Maturing an antibody against a four helix bundle protein, one design at a time

The most distinctive feature of this site is a glutamate on a helix, ringed by several residues of the antibody's heavy chain. The target is a four helix bundle protein from the Microgenomates group, and the sequence shown may be only one of its domains. The binder is an antibody Fv, with a heavy chain (HC) and a light chain (LC), each numbered sequentially from its first residue.

Target sequence: MDSEIKSYKDLKIWQLATELIIKSYRLLNTFPREEKFGIVSQAKDSVVSVAANIAESFGRYHFKDRLKFIYNSRGSLLETESHLIISEKLGFIKANNKSLYLEILLDIKILGIKINNYISSLSKTINHYKS

Starting design, HC and then LC: VH: QVQLVESGGGVVQPGRSLRLSCAASGFTFSKFDMHWVRQAPGKGLEWVAIIKSGETNTYYADSVKGRFTISRDNSKNTLHLQMNSLRAEDTAIYYCARARILIIRNGVTYALDVWGQGTTVTVSS VL: QSVLTQPPSVSEAPRQRVTISCSGSSSNFENTYVNWYQQFPGKAPKLLIYYNNKRPSGVSDRFSGSKSGTSASLAISGLQSEDEAYYYCAADNLFIFREVFGGGTKLTVL

The glutamate is target Glu19. In the starting design, HC Lys52 formed a salt bridge with it, HC Tyr59 hydrogen-bonded to it, and HC Asn57 rested against it. Further along, HC Ile101, Ile103 and Val108 covered a greasy patch around target Leu106, Ile110 and Ile113. The light chain worked near target Ile5, Leu11 and Lys12, and also reached target Lys114 and Lys124. The structures and the verdicts below are all computed; no binding was measured.

Each design changed the running best, which was replaced only when a new design was predicted to be better.

1. The first design carried the HC mutation K52R, in CDR-H2. The old Lys52 held a salt bridge with target Glu19. K52R was likely, relative to the starting design, beneficial for binding the target, and it became the running best. Arg52 kept the salt bridge. Nearby, HC Glu55 gained a salt bridge with target Arg26, while HC Asn57 lost its contact with Glu19. Arginine keeps the positive charge and spreads it over a larger group, which may suit an acidic partner.

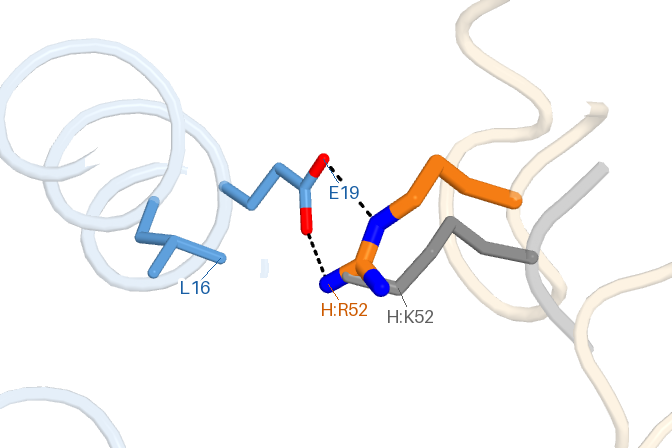
HC K52R beside target Leu16 and Glu19, with the old side chain in gray, the new one in orange and the target's residues in blue. Here and below, any dashes link polar atoms that lie close in one sampled model; only those that persist from model to model count as bonds in the text.

2. The next design combined HC Y110D, in CDR-H3, with LC F29Y, in CDR-L1. HC Tyr110 had only grazed target Ile110, and LC Phe29 had no steady contact with the target. Once Y110D/F29Y was in the sequence, affinity was predicted to be higher, and the pair was carried forward. Neither new side chain held a steady contact. Three polar links also disappeared: HC Glu55 to target Arg26, LC Asn31 to target Ser120, and LC Asp92 to target Lys114. The contacts therefore do not explain the gain, and the pair does not show which mutation mattered.

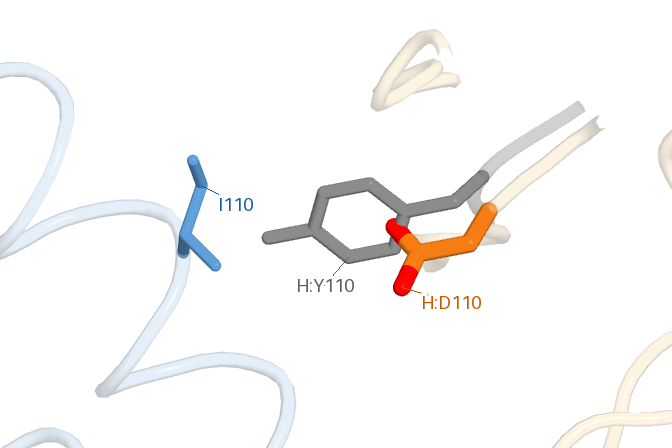
HC Y110D beside target Ile110.

3. The third design carried LC F97M, in CDR-L3. Phe97 lay against target Lys12, Gln15 and Leu16. The predicted outcome of F97M for engagement of the target was no change, so the running best stood. Met97 still covered Lys12 and Leu16 but no longer met Gln15. Elsewhere, HC Tyr59 moved its hydrogen bond from Gln15 to Glu19, and LC Asp92 regained its salt bridge with Lys114. Methionine is nonpolar like phenylalanine, which may be why the contact largely survived.

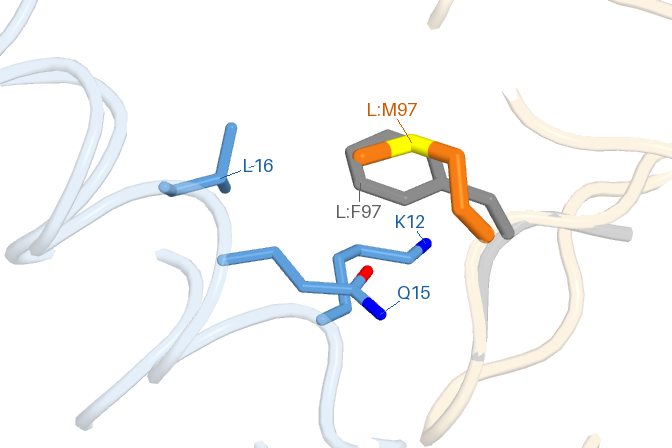
LC F97M beside target Lys12, Gln15 and Leu16.

4. The fourth design paired two CDR-L1 mutations, LC E30D and Y33R. Glu30 formed a salt bridge with target Lys124, whereas Tyr33 had no steady contact. The predicted outcome of E30D/Y33R was no real change in binding to the target, and the running best was kept. Asp30 lost the salt bridge, perhaps because its side chain is shorter, and Arg33 only brushed target Asn117. LC Ile96 gained a contact with target Asp10, while HC Ile103 lost Lys109 and LC Leu94 lost Asn117.

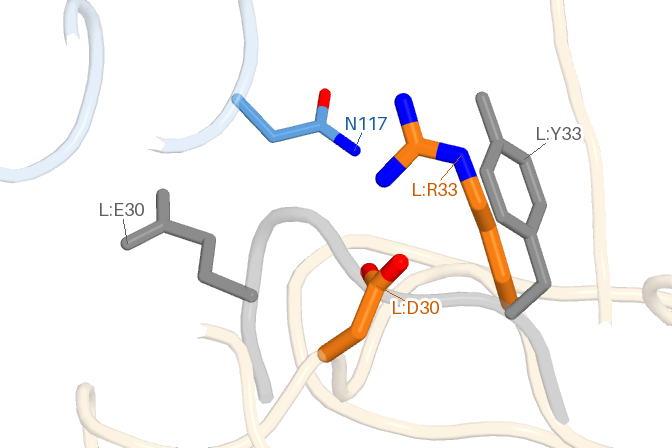
LC E30D and Y33R near target Asn117, with the old binder laid onto the new pose.

5. The fifth design joined HC E55L, in CDR-H2, with LC N28S, in CDR-L1. By this stage HC Glu55 had no steady contact, and LC Asn28 only skimmed target Asp2. Carrying E55L/N28S, the binder was predicted to form an interaction with the target stronger than that of the running best, and it took that place. Leu55 now lay against target Glu19, Ile22 and Lys23, and HC Arg52 added side-chain packing to its salt bridge with Glu19. HC Tyr59 lost its hydrogen bond to Gln15, and Ser28 touched Asp2 as lightly as before. A nonpolar leucine probably suits Ile22 better than a charged glutamate, although the pair was never split.

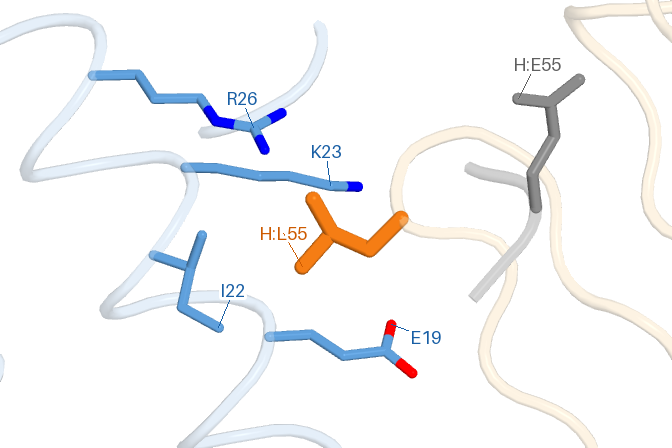
HC E55L beside target Glu19, Ile22, Lys23 and Arg26, with the old binder laid onto the new pose.

6. The sixth design carried HC R52E. Arg52 both packed against target Glu19 and formed a salt bridge with it. The binder was changed by R52E, and what followed for predicted binding was severe impairment; the mutation was dropped. Glu52 sat close to Glu19 with the same negative charge, so repulsion probably replaced attraction. HC Val108 also lost target Lys114, while LC Ile96 gained Asp10.

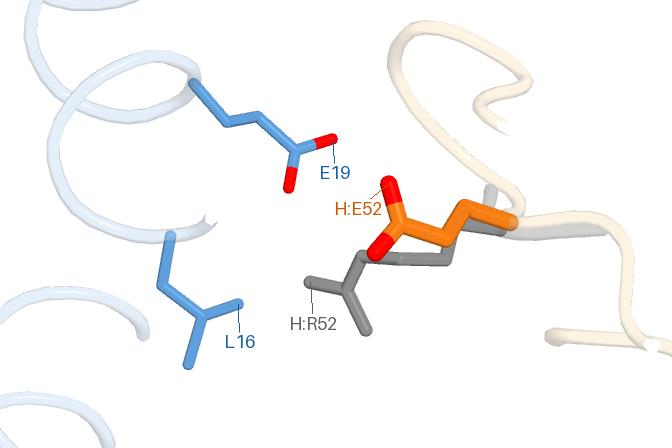
HC R52E beside target Leu16 and Glu19.

7. The seventh design carried LC L94I, in CDR-L3. Leu94 rested on target Asn117. L94I was likely, relative to the running best, neutral for binding the target, and the running best did not change. Ile94 kept the contact with Asn117, as might be expected from two nonpolar side chains of equal size.

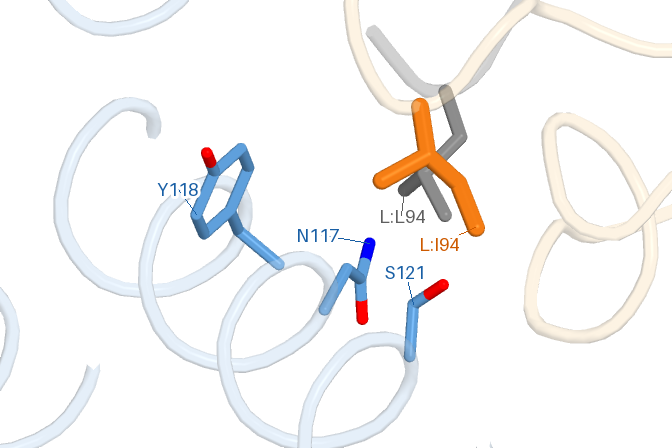
LC L94I beside target Asn117, Tyr118 and Ser121.

8. The eighth design carried LC I96D, also in CDR-L3. Ile96 sat against target Ile5. Once I96D was in the sequence, affinity was predicted to be lower, and the mutation was not kept. Asp96 lost Ile5, although its backbone hydrogen-bonded to target Lys12. LC Asp92 regained its salt bridge with Lys114, and HC Arg52 lost its packing against Glu19. A charged side chain is a poor substitute for a nonpolar one beside Ile5, which may account for the drop.

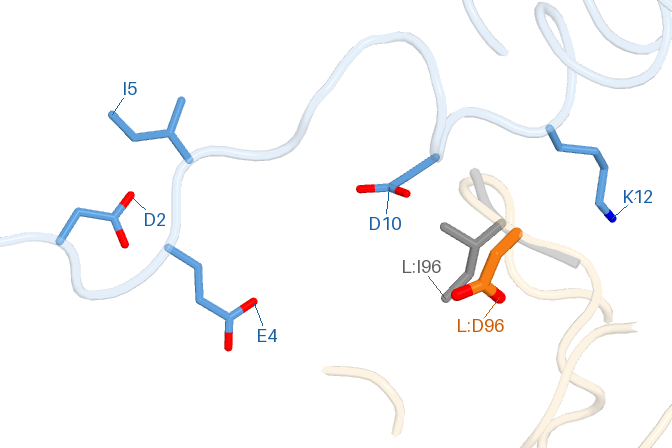
LC I96D near target Asp2, Glu4, Ile5, Asp10 and Lys12.

9. The ninth design combined HC R52N with HC R105T, in CDR-H3. Arg52 held Glu19 as before, and Arg105 had no steady contact. The predicted outcome of R52N/R105T for engagement of the target was a large loss, and neither mutation was carried on. Asn52 and Thr105 both lacked steady contacts. HC Tyr59 regained its hydrogen bond to Gln15, but HC Leu55 lost Lys23 and HC Ile103 lost Lys109. Asparagine has no charge with which to pair with Glu19, a likely contributor, though R105T cannot be excluded.

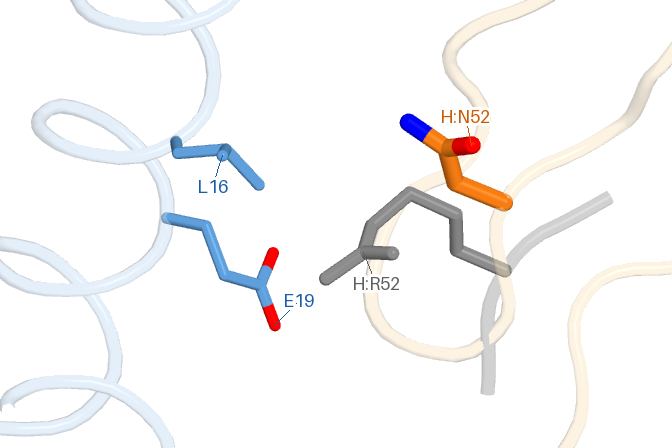
HC R52N beside target Leu16 and Glu19.

10. The tenth design joined HC L55Y with HC G107P, in CDR-H3. Leu55 covered target Glu19, Ile22 and Lys23, while Gly107 only grazed Ile113. The predicted outcome of L55Y/G107P was a large loss of binding to the target, and the running best remained. Tyr55 kept only Ile22, Pro107 still grazed Ile113, and HC Val108 lost Lys114. Proline restricts the backbone, which may have disturbed the loop, but this pair cannot separate the two mutations.

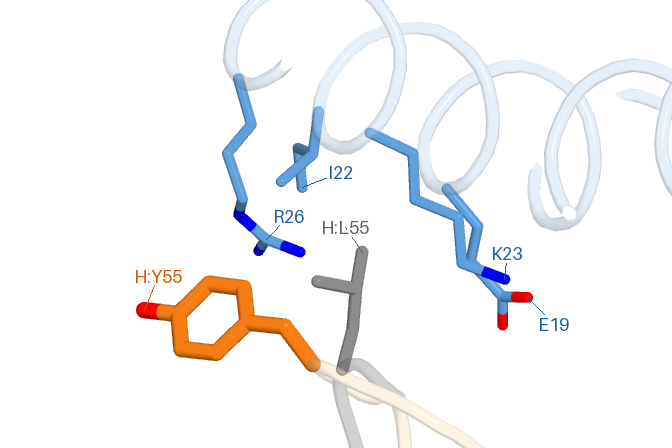
HC L55Y beside target Glu19, Ile22, Lys23 and Arg26.

11. The eleventh design placed HC L55Y alongside HC Y59N, both in CDR-H2. Leu55 had the same three contacts, and Tyr59 lay against target Gln15. Carrying L55Y/Y59N, the binder was predicted to form an interaction that matched that of the running best, which stayed in place. Tyr55 met Ile22 and hydrogen-bonded to Arg26; Asn59 had no steady contact. The polar link to Arg26 may have offset some of the lost packing.

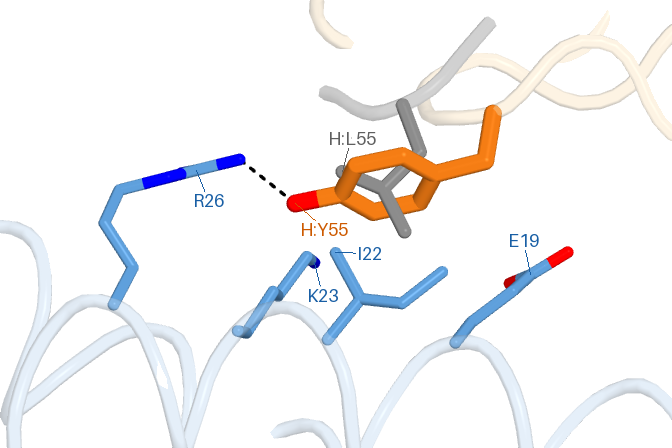
HC L55Y beside target Glu19, Ile22, Lys23 and Arg26, in the design that also carried Y59N.

12. The twelfth design carried HC R52Y. Arg52 again supplied both packing and a salt bridge to Glu19. The binder was changed by R52Y, and what followed for predicted binding was severe impairment, so Arg52 was retained. The modelled position of Tyr52 was too uncertain for its contacts to be read. Tyrosine does lack the positive charge that paired with Glu19, which is a plausible reason.

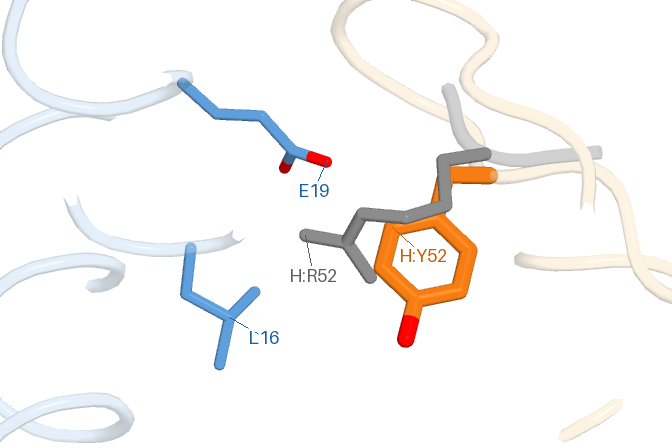
HC R52Y beside target Leu16 and Glu19.

13. The thirteenth design brought back LC F97M, now in a background containing HC E55L and LC N28S. Phe97 again touched target Lys12, Gln15 and Leu16. F97M was likely, relative to the running best, beneficial for binding the target, and this time it was carried forward. Met97 kept Lys12 and Leu16 and gave up Gln15, just as it had earlier. The contacts do not show why the benefit appeared only in this background.

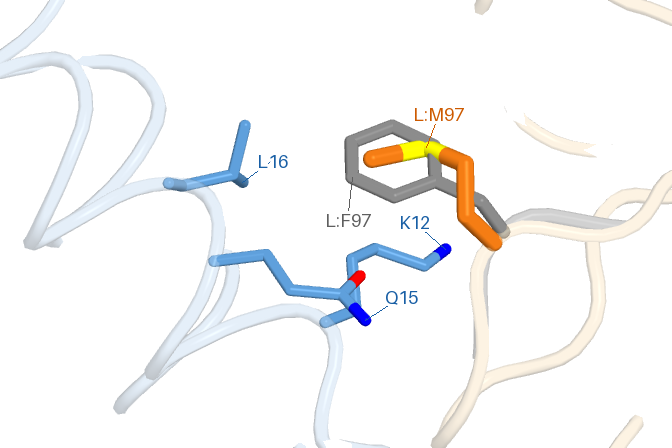
LC F97M beside target Lys12, Gln15 and Leu16, in the later background.

14. The fourteenth design carried HC Y59I. Tyr59 lay against target Gln15. Once Y59I was in the sequence, affinity was predicted to be much lower, and the mutation was rejected. Ile59 merely brushed Gln15. Around it, HC Arg52 and Asn57 lost their packing against Glu19, and HC Leu55 lost Lys23. That wider loosening may matter more than Gln15 itself, since Asn59 had also lost Gln15 in a pair predicted to be neutral.

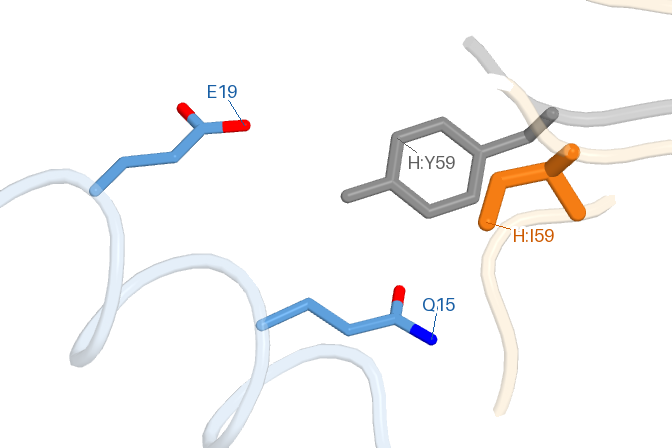
HC Y59I beside target Gln15 and Glu19.

15. The fifteenth design combined HC N57P with LC I96R. Asn57 packed against target Glu19 and hydrogen-bonded to it, while Ile96 sat on Ile5. The predicted outcome of N57P/I96R for engagement of the target was a loss, and the running best was unchanged. Pro57 kept the packing but not the hydrogen bond, which its side chain cannot make. Arg96 stayed on Ile5 and added a salt bridge with target Glu4. LC Phe95 gained Asp2 and Leu11 but lost Ser121, and HC Ile103 lost Lys109. The two mutations' shares cannot be separated.

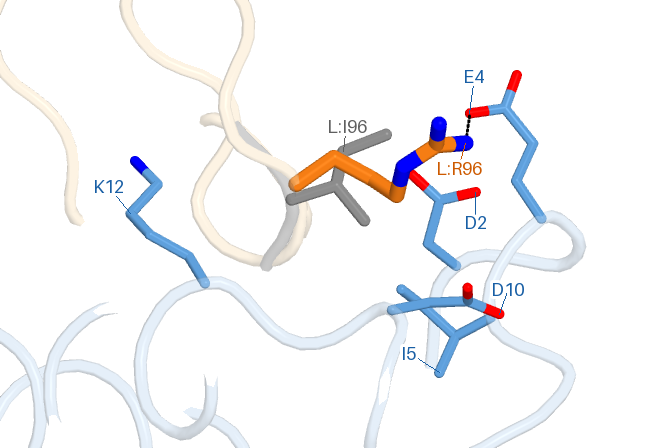
LC I96R near target Asp2, Glu4, Ile5, Asp10 and Lys12.

16. The sixteenth design carried HC G107N. Gly107 only grazed target Ile113. The predicted outcome of G107N was no real change in binding to the target, so the running best stood. Asn107 made equally slight contact with Ile113 and Asn117, which fits a position that adds little directly.

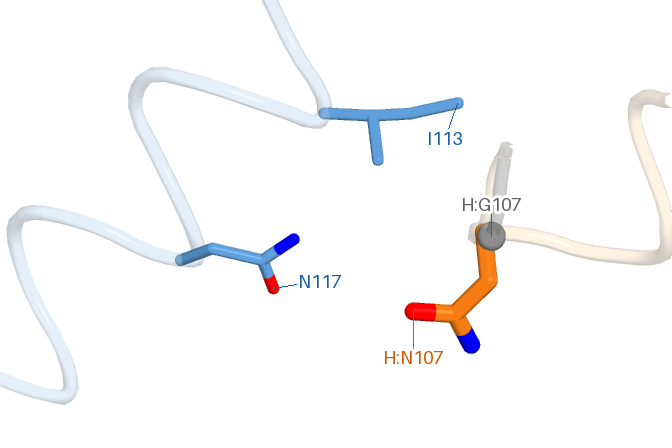
HC G107N beside target Ile113 and Asn117.

The best design overall was therefore the one reached with the second F97M. It carried HC K52R, E55L and Y110D with LC N28S, F29Y and F97M, and was predicted to bind far better than the start.

Final design, HC and then LC: VH: QVQLVESGGGVVQPGRSLRLSCAASGFTFSKFDMHWVRQAPGKGLEWVAIIRSGLTNTYYADSVKGRFTISRDNSKNTLHLQMNSLRAEDTAIYYCARARILIIRNGVTDALDVWGQGTTVTVSS VL: QSVLTQPPSVSEAPRQRVTISCSGSSSSYENTYVNWYQQFPGKAPKLLIYYNNKRPSGVSDRFSGSKSGTSASLAISGLQSEDEAYYYCAADNLFIMREVFGGGTKLTVL

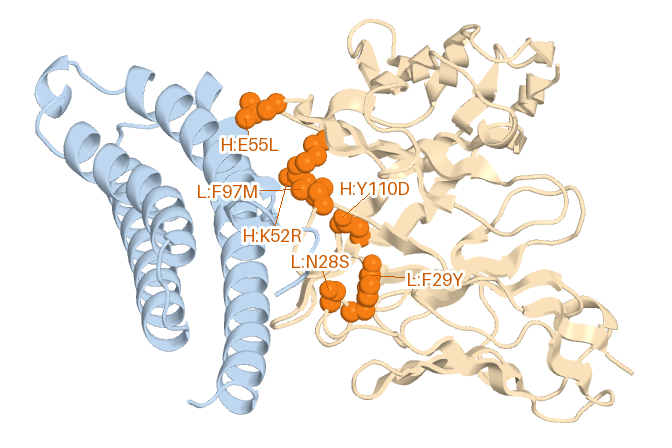
The whole final complex, with the target in pale blue, the binder in pale orange and the side chains that differ from the start as orange spheres.

What this target wants, as far as the predictions show, is first a positive charge facing Glu19. They favored arginine at HC 52 over lysine, and every design that replaced that arginine fared far worse, whether with glutamate, tyrosine or, alongside R105T, asparagine. An acid there is especially worth avoiding. At HC 55, they favored leucine beside Ile22 and Lys23, although its gain came with N28S; tyrosine was neutral in one pair and part of a large loss in another. HC 59 is best left as tyrosine: isoleucine was strongly disfavored, and asparagine was tolerated only alongside L55Y.

On the light chain, the predictions favored a nonpolar residue at 96 against Ile5. Aspartate was worse, and arginine was part of a worse pair. Position 94 accepted leucine or isoleucine over Asn117, and 97 accepted phenylalanine or methionine, with methionine better in the later background. At HC 107, asparagine was tolerated, while proline is a risk that was not tested alone. The gain from Y110D/F29Y remains unexplained, so it is safer to treat it as one result than as a rule for either position.